The target is a bacterial DUF2384 domain-containing protein.

Target sequence: MSLPRLKESTDITGQSGPDLTSDEARSGLAKLITKLFDLWQLSTADRLELLGQSPNSRANLTKYRNGAPLPNLRDLLDRVGWLLSIHKSLRLLYPHNETLRYAWINLRNKAFENLTPLQVMRDDGIIGIAKVSRYLDYQRGR

Starting binder sequence: EDYEKLIIEEITKVKESKDSITLVLNAKDKNGKKYIIEFKRDGDKFELILSNMEDDNEEKAEKLFDRALKKLKQ

Structure prediction before any mutation:
């Protein structure tokens, strides 16, 4: 299953939003996810794990930092979408505490049985990433 | 690592309603180690939501919460 999709109407004048699978869009996503991983201070191993990539694929992280487009692979794009959604939710929940925003994935959380969100995302793979994203969506609606 | 000895550096009101307030503290111990704690009082119920404290003693956390509320009113 992909990133949870809001049914988004294309505007009636045709293409008005970016094509999320174009080379330009996937290059933008590569830069965004690299920046987020830097702000989260993730190890190389954690970055590769969250992207569902082999521990031997560190060269990919360098390419993405330099703006090479993410491969057009559904699993990878879904993972990146949910990770960016987590960041958006953290910005909305904690607009005035930047330190918490970027530390949050490393803080033990009662909703995850006192595991950290990073641990949940590593333990449960793409499903774990979706769980964390959904938790934050619920926190925003309360 | 000891709630009562934490030095509060910053208090953020995450959410406030008529019956409820959620706070985040940025704090440190005497050695300079940084802690982040989010907790909430909802009516007369207290909840420690998240932290990097190893001790999750809610009674001690609630005393820290009360100390933080006093600082906000100053």
């Amino acid at each position: 299953m992909s990133l949870p999709r809001l049914k988004e109407s294309t505007d009636i004048t045709g293409q008005s939003g970016p094509d999320l699978t174009s080379d330009e869009a996937r290059s933008g996503l590569a830069k965004l996810i690299t920046k987020l991983f830097d702000l989260w201070q993730l190890s190389t191993a954690d970055r590769l794990e969250l992207l569902g990539q082999s521990p031997n694929s560190r060269a990919n992280l360098t390419k993405y930092r330099n703006g090479a487009p993410l491969p057009n692979l559904r699993d990878l794009l879904d993972r990146v979408g949910w990770l960016l959604s987590i960041h958006k939710s953290l910005r909305l929940l904690y607009p005035h505490n930047e330190t918490l925003r970027y530390a949050w994935i490393n803080l033990r959380n009662k909703a995850f049985e006192n595991l950290t969100p990073l641990q949940v995302m590593r333990d449960d793979g793409i499903i774990g990433i979706a769980k964390v994203s959904r938790y934050l969506d619920y926190q925003r609606g309360r | 690592e000891d709630y009562e000895k934490l030095i509060i550096e910053e208090i953020t009101k995450v959410k406030e309603s008529k019956d409820s307030i959620t706070l985040v503290l940025n704090a440190k111990d005497k050695n300079g180690k940084k802690y982040i704690i989010e907790f909430k009082r909802d009516g007369d119920k207290f909840e420690l939501i998240l932290s990097n404290m190893e001790d999750d003693n809610e009674e001690k956390a609630e005393k820290l919460f009360d100390r933080a509320l006093k600082k906000l009113k100053q």

All structures and binding outcomes here are computed predictions, and none has been measured.

Problem: True or false: with Lys15→Tyr and Asp56→Ala, the binder is predicted to bind less well than the baseline, its starting design.

Solution: True, it is predicted to bind less well. Lys15, on the first strand, hydrogen-bonds to the backbone of the target's Arg142, whereas tyrosine finds no lasting contact. In a binder loop, Asp56 hydrogen-bonds to the target's Asn114, which alanine only grazes. The binder's Met53 also loses its backbone hydrogen bond to the target's Arg108. Either mutation could be responsible.

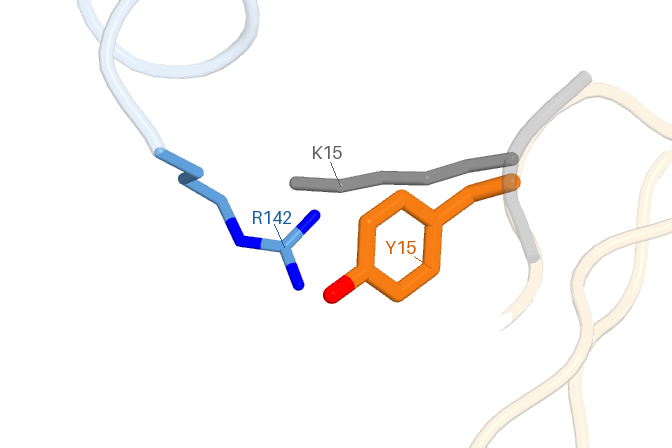
Lys15→Tyr near the target's Arg142, with the old side chain gray, the new one orange and target residues blue. In every panel, a dashed line is a polar contact in that particular model; a bond that most other predictions lack is treated as absent in the text.

Problem: Does the Met53→Pro variant outperform the baseline in predicted binding?

Solution: No, it underperforms badly. This loop position keeps its backbone hydrogen bond to the target's Arg108, and the binder's Ser51 adds another bond to that residue, but its Thr12 loses one to the target's Asn97. These exchanges hardly explain so large a drop; proline's rigid ring may strain the loop.

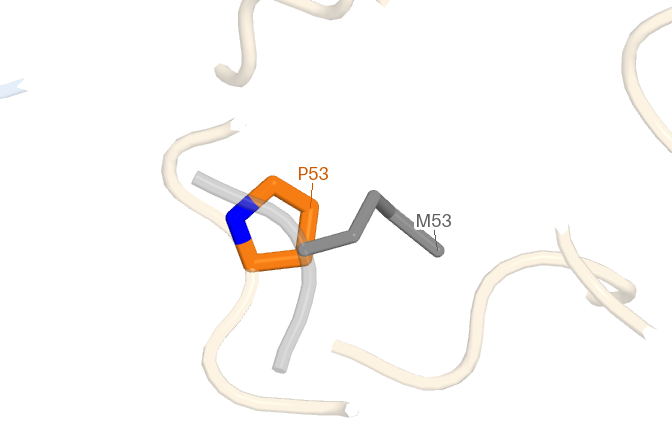
Met53→Pro, with no target residue close enough to be drawn.

Problem: Would Asp56→Leu be a step backward for this binder?

Solution: Yes, predicted binding worsens sharply. Leucine gives up the hydrogen bond to the target's Asn114 without settling against anything else, and the binder's Met53 again loses its bond to the target's Arg108. The loop seems to surrender two attachments for nothing in return.

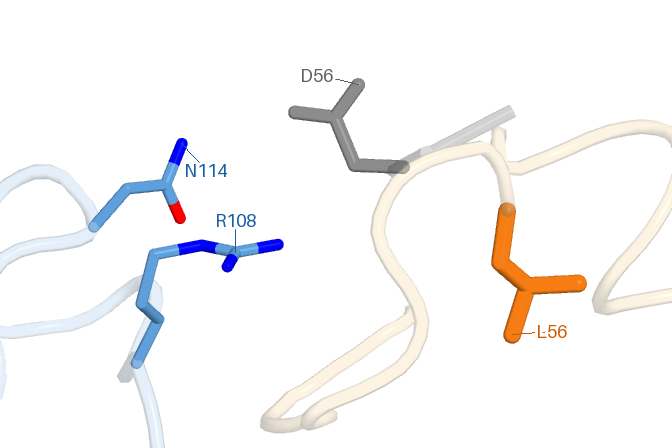
Asp56→Leu beside the target's Arg108 and Asn114.

Problem: Does the Ser51→Val variant lose predicted affinity for the target?

Solution: Yes, a great deal is lost. Ser51, on the fourth strand, pairs backbone to backbone with the target's Arg108. With valine, the binder cannot be placed reliably, so its contacts are unknown. A branched side chain may fit poorly where the backbones meet.

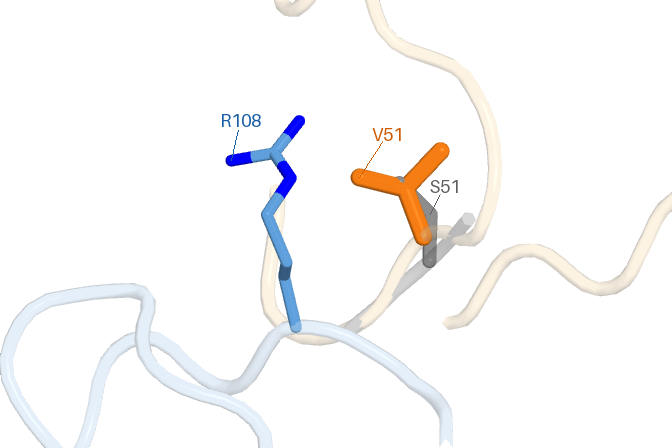
Ser51→Val beside the target's Arg108.

Problem: What is your verdict on Lys15→Arg with Asn52→Arg: a help, a hindrance, or neither for predicted binding?

Solution: A serious hindrance. In the baseline, Lys15 bonds to the backbone of the target's Arg142, and Asn52, in the loop, rests against the target's Leu107. The variant has no trustworthy binding arrangement. Bulky, positive arginines may suit this arginine-bearing surface poorly, but their effects cannot be separated.

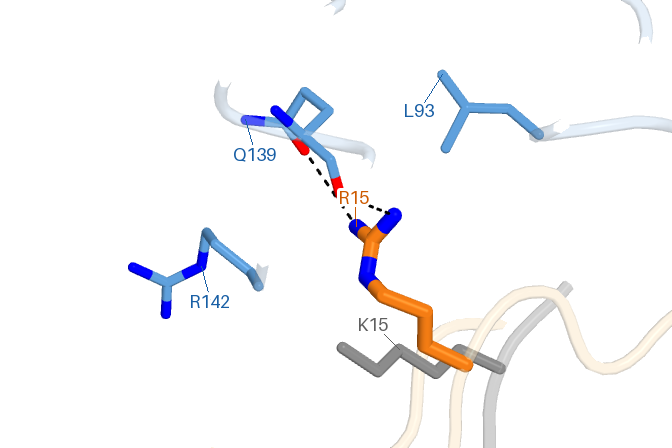
Lys15→Arg near the target's Leu93, Gln139 and Arg142.

Problem: True or false: with Leu50→Gln, the binder is no longer expected to bind as well as the baseline.

Solution: False; predicted binding is better now. Glutamine preserves this fourth-strand position's packing against the target's Leu107 and Asn109, while its amide, which can both donate and accept hydrogen bonds, links to the target's Tyr94, Trp104 and Asn109. The binder's Lys15 also gains a bond to the backbone of the target's Gln139. The added bonds plausibly help in this setting, and the variant becomes the baseline.

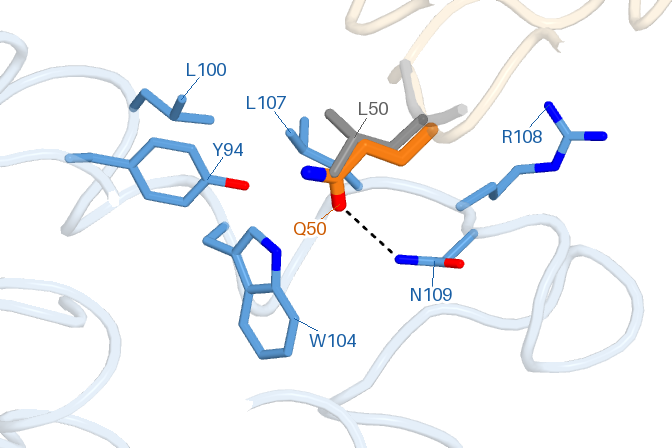
Leu50→Gln among the target's Tyr94, Leu100, Trp104, Leu107, Arg108 and Asn109.

Problem: Does the variant with Glu47→Lys and Asp56→Thr outperform the baseline in predicted binding?

Solution: No, it underperforms. Glu47, on the fourth strand, lies against the target's Lys110; lysine loses that contact, perhaps through charge repulsion. Asp56 in this baseline forms a salt bridge with the target's Arg108 and a hydrogen bond with Asn114, whereas threonine merely brushes the target's Lys110 and Asn114. The binder's Met53 loses its backbone bond too. Neither mutation can be singled out.

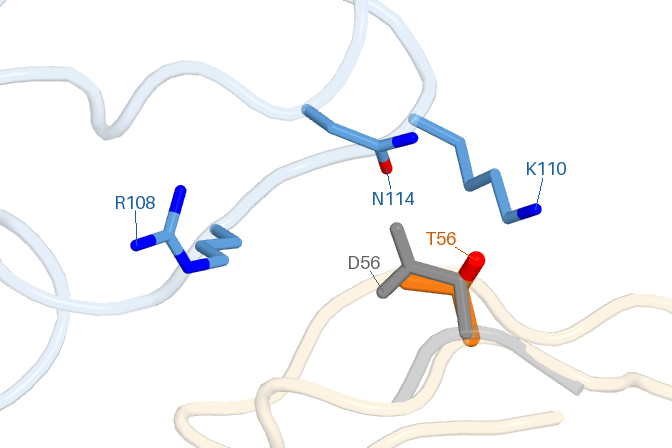
Asp56→Thr near the target's Arg108, Lys110 and Asn114.

Problem: Would Glu58→Val set this binder back?

Solution: Yes, predicted binding worsens. Glu58, on the binder's helix, forms a salt bridge with the target's Lys110, which short, uncharged valine cannot do. The binder's Glu47 picks up a bridge to that lysine, apparently without compensating fully. The binder also loses Lys15's bond to the target's Gln139 and Glu38's packing against the target's Tyr94.

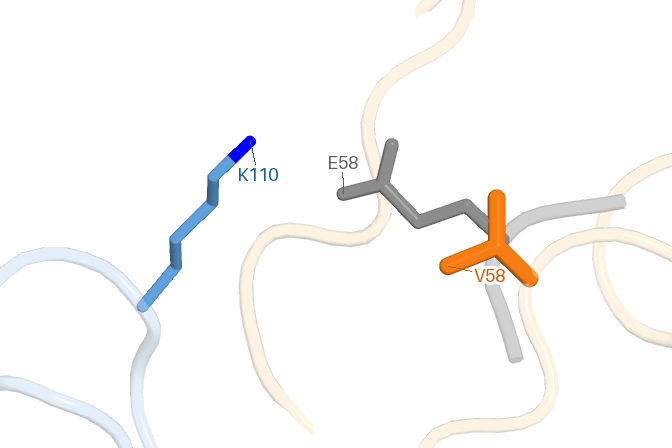
Glu58→Val near the target's Lys110.

Problem: Does the variant with Lys15→Met and Glu54→Trp lose predicted affinity?

Solution: Yes, affinity is expected to fall. Methionine lacks the amino group with which Lys15 bonds to the backbones of the target's Gln139 and Arg142, and it holds no lasting contact. In the loop, Trp54 makes a backbone hydrogen bond to the target's Arg108, which Glu54 only skims, while the binder's Glu38 stops packing against the target's Tyr94. Losing the lysine is a plausible cause, though it is not tested alone.

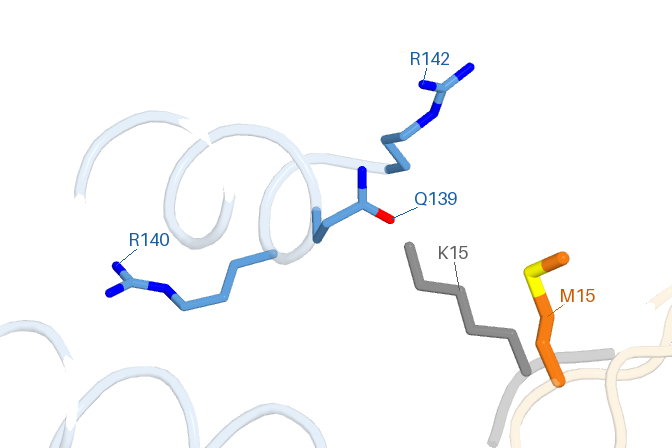
Lys15→Met near the target's Gln139, Arg140 and Arg142.

Problem: How would you judge Glu10→Lys: a help, a hindrance, or neither for predicted binding?

Solution: A help. Glu10, on the first strand, has no stable partner on the target. Lysine reaches the backbone of the target's His96 and forms a hydrogen bond. Its amino group can donate to a backbone carbonyl, as glutamate cannot, which probably explains the gain. Lys10 joins Gln50 in the baseline.

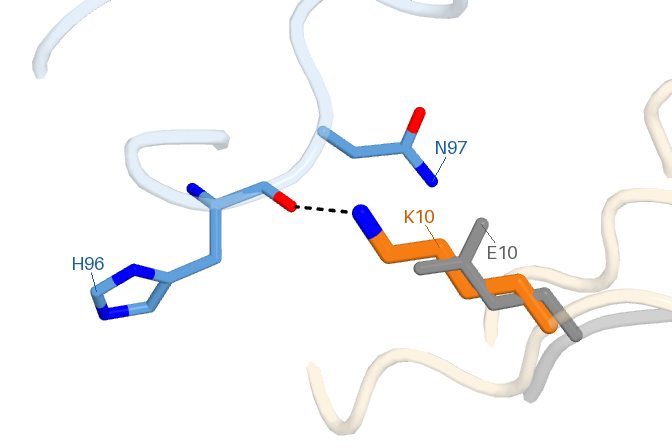
Glu10→Lys beside the target's His96 and Asn97.

Problem: True or false: with Val24→Ile, predicted binding falls below the baseline's.

Solution: False; it is expected to bind about as well. Both side chains pack from the second strand against the target's Leu100. The binder loses Thr12's hydrogen bond to the target's Asn97, along with Val14's packing and Glu38's hydrogen bond at the target's Tyr94, at no evident cost. The baseline keeps valine.

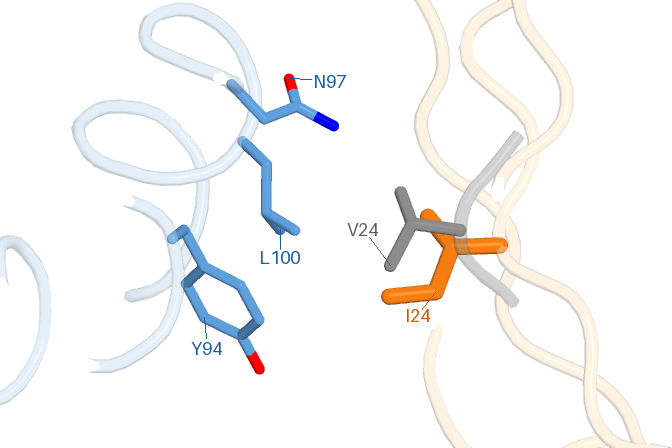
Val24→Ile near the target's Tyr94, Asn97 and Leu100.

Problem: Does the Lys40→Gly variant outperform the baseline in predicted binding?

Solution: No, they perform alike. Lys40, on the third strand, sits near the target's similarly charged Arg142. Glycine removes that pairing and adds no contact, so any repulsion may be minor, or its relief offset by a more flexible strand. Lys40 stays.

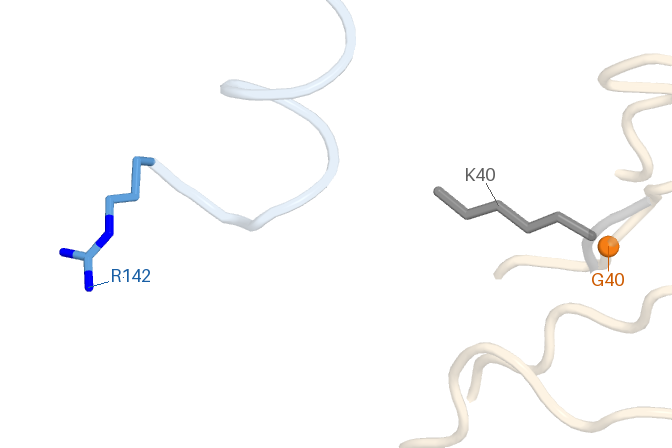
Lys40→Gly near the target's Arg142.

Problem: Would Val24→Ala with Asp56→Trp be a step backward?

Solution: No, it is a predicted step forward. Alanine retains only slight contact with the target's Leu100. Tryptophan trades aspartate's salt bridge with the target's Arg108 for packing against Arg108, Lys110 and Asn114, and the binder's Lys10 now also rests on the target's Asn97. A broad aromatic ring suits long, positively charged side chains and may cover them as leucine cannot, although neither mutation is tested alone. Both enter the baseline.

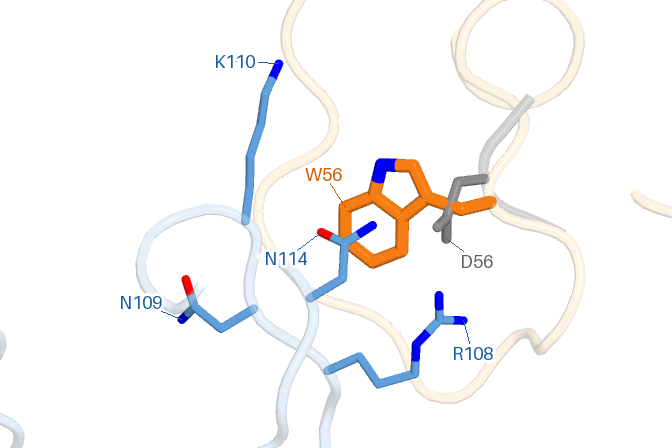
Asp56→Trp among the target's Arg108, Asn109, Lys110 and Asn114.

Problem: Does the variant with Ile49→Val and Met53→Trp lose predicted affinity?

Solution: Yes, it loses affinity in the prediction. Position 49, on the fourth strand, keeps its backbone pairing with the target's Lys110, and position 53 keeps its backbone bond to the target's Arg108. The binder's Trp56, however, stops packing against the target's Asn114. That small change offers only a partial explanation and implicates neither mutation in particular.

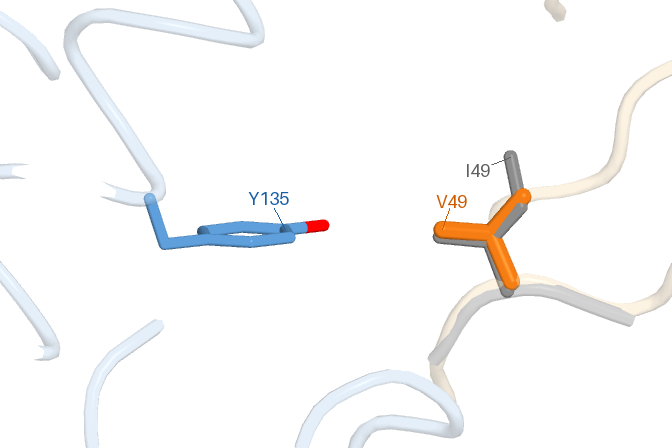
Ile49→Val near the target's Tyr135.

Problem: Is Gln50→Ser a help, a hindrance, or neither for predicted binding?

Solution: Neither, really. Short serine forfeits glutamine's hydrogen bonds and only grazes the target's Trp104, Leu107, Arg108 and Asn109. The binder's Trp56 gains packing against the target's Asn109, perhaps compensating, while its Lys10 stops resting on the target's Asn97. Gln50 stays, though its bonds appear dispensable here.

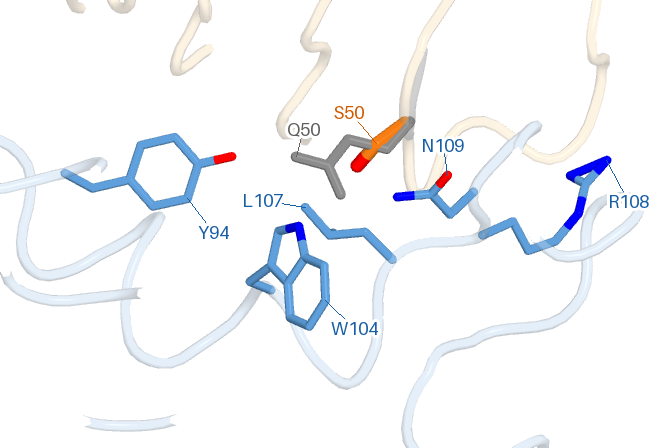
Gln50→Ser among the target's Tyr94, Trp104, Leu107, Arg108 and Asn109.

Problem: True or false: with Gln50→Leu, the binder is no longer predicted to match the baseline.

Solution: False; it is expected to bind about as well. The original leucine packs against the target's Leu107 and Asn109 without hydrogen bonding, and the binder's Lys10 loses its packing on the target's Asn97. Glutamine's earlier advantage thus seems to depend on the rest of the binder, which has since changed. The baseline is unaltered.

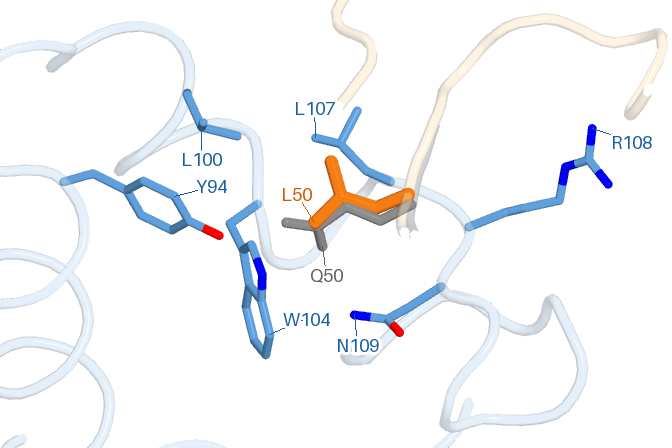
Gln50→Leu among the target's Tyr94, Leu100, Trp104, Leu107, Arg108 and Asn109.

Problem: Does the variant with Glu38→Lys and Ser51→Trp outperform the baseline in predicted binding?

Solution: No, it falls far short. On the third strand, Lys38 keeps glutamate's hydrogen bond to the target's Tyr94 but not its packing. Trp51 preserves the backbone pairing and presses against the target's Arg108 and Asn114. The binder's Gln50 gains packing on the target's Trp104 but loses its bonds to Tyr94 and Asn109, and its Lys15 lets go of the target's Gln139. Crowding at position 51 would fit the valine result, though Lys38 may contribute.

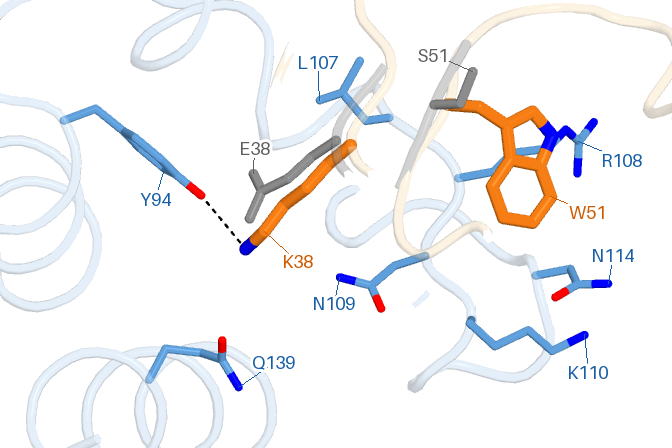
Ser51→Trp and Glu38→Lys near the target's Tyr94, Leu107, Arg108, Asn109, Lys110, Asn114 and Gln139.

Problem: Would Glu38→Leu be a step backward in predicted binding?

Solution: No, more like standing still. Leucine cannot hydrogen-bond to the target's Tyr94, but packs against it and Leu100. The binder's Gln50 shifts from bonding with the target's Tyr94 to closer contact with Trp104, and its Thr12 replaces Lys10 in packing on the target's Asn97. Nonpolar gains seem to balance polar losses, and Glu38 stays.

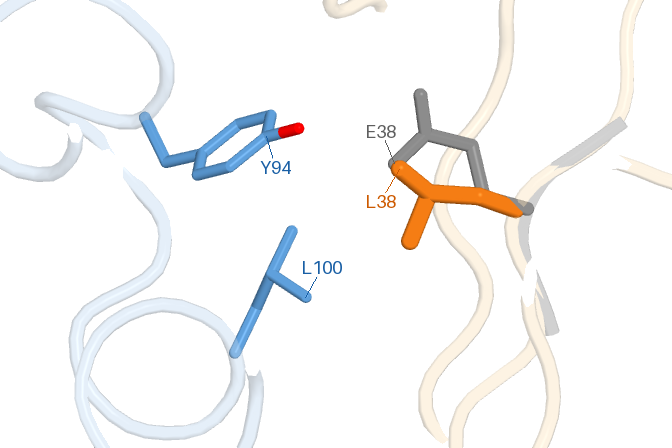
Glu38→Leu beside the target's Tyr94 and Leu100.

Problem: Does the Gln50→Phe variant lose predicted affinity?

Solution: No, predicted affinity is preserved. Phenylalanine replaces glutamine's hydrogen bonds with packing across the target's Tyr94, Leu100, Trp104, Leu107 and Asn109. This partly aromatic, partly polar patch apparently accepts either chemistry, and the baseline keeps Gln50.

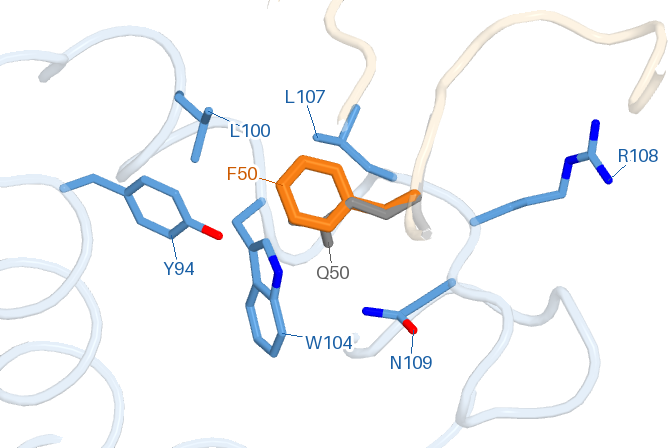
Gln50→Phe among the target's Tyr94, Leu100, Trp104, Leu107, Arg108 and Asn109.

The best design overall carries Glu10→Lys, Val24→Ala, Leu50→Gln and Asp56→Trp. It is predicted to bind far better than the starting design, with a confidently modelled interface.

Final binder sequence: EDYEKLIIEKITKVKESKDSITLALNAKDKNGKKYIIEFKRDGDKFELIQSNMEDWNEEKAEKLFDRALKKLKQ

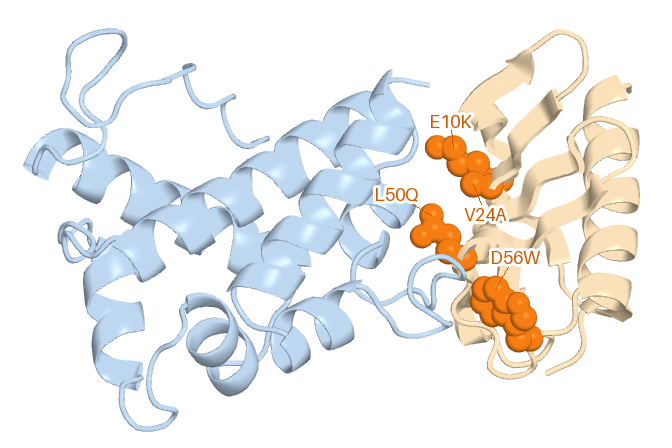
The whole final complex, with the target pale blue, the binder pale orange and side chains that differ from the start as orange spheres.

The predictions favor a binder whose fourth strand and following loop lie along the target's Leu107 to Lys110, held by backbone hydrogen bonds from positions 49, 51, 53 and 54. Small serine suits position 51. Around the target's Arg108, Lys110 and Asn114, they favor glutamate at binder position 58 and tryptophan at 56, the latter tested only alongside Ala24.

On the first strand, the favored residues are lysines at 10 and, less certainly, 15, which reach the target's backbone at His96 and Gln139. The binder's Thr12 and Asn26 bond to the target's Asn97, while its Val14 and Ile36 supply nonpolar packing against the target's Tyr94 and its Thr99, Leu100 and Leu107, respectively. Binder positions 24, 38, 40 and 50 tolerate some variety, although glutamine at 50 helps in the starting design.

The predictions argue against larger side chains at binder position 51, proline at 53, replacements at 56 that abandon its contacts without making new ones, and removing the negative charge at 58.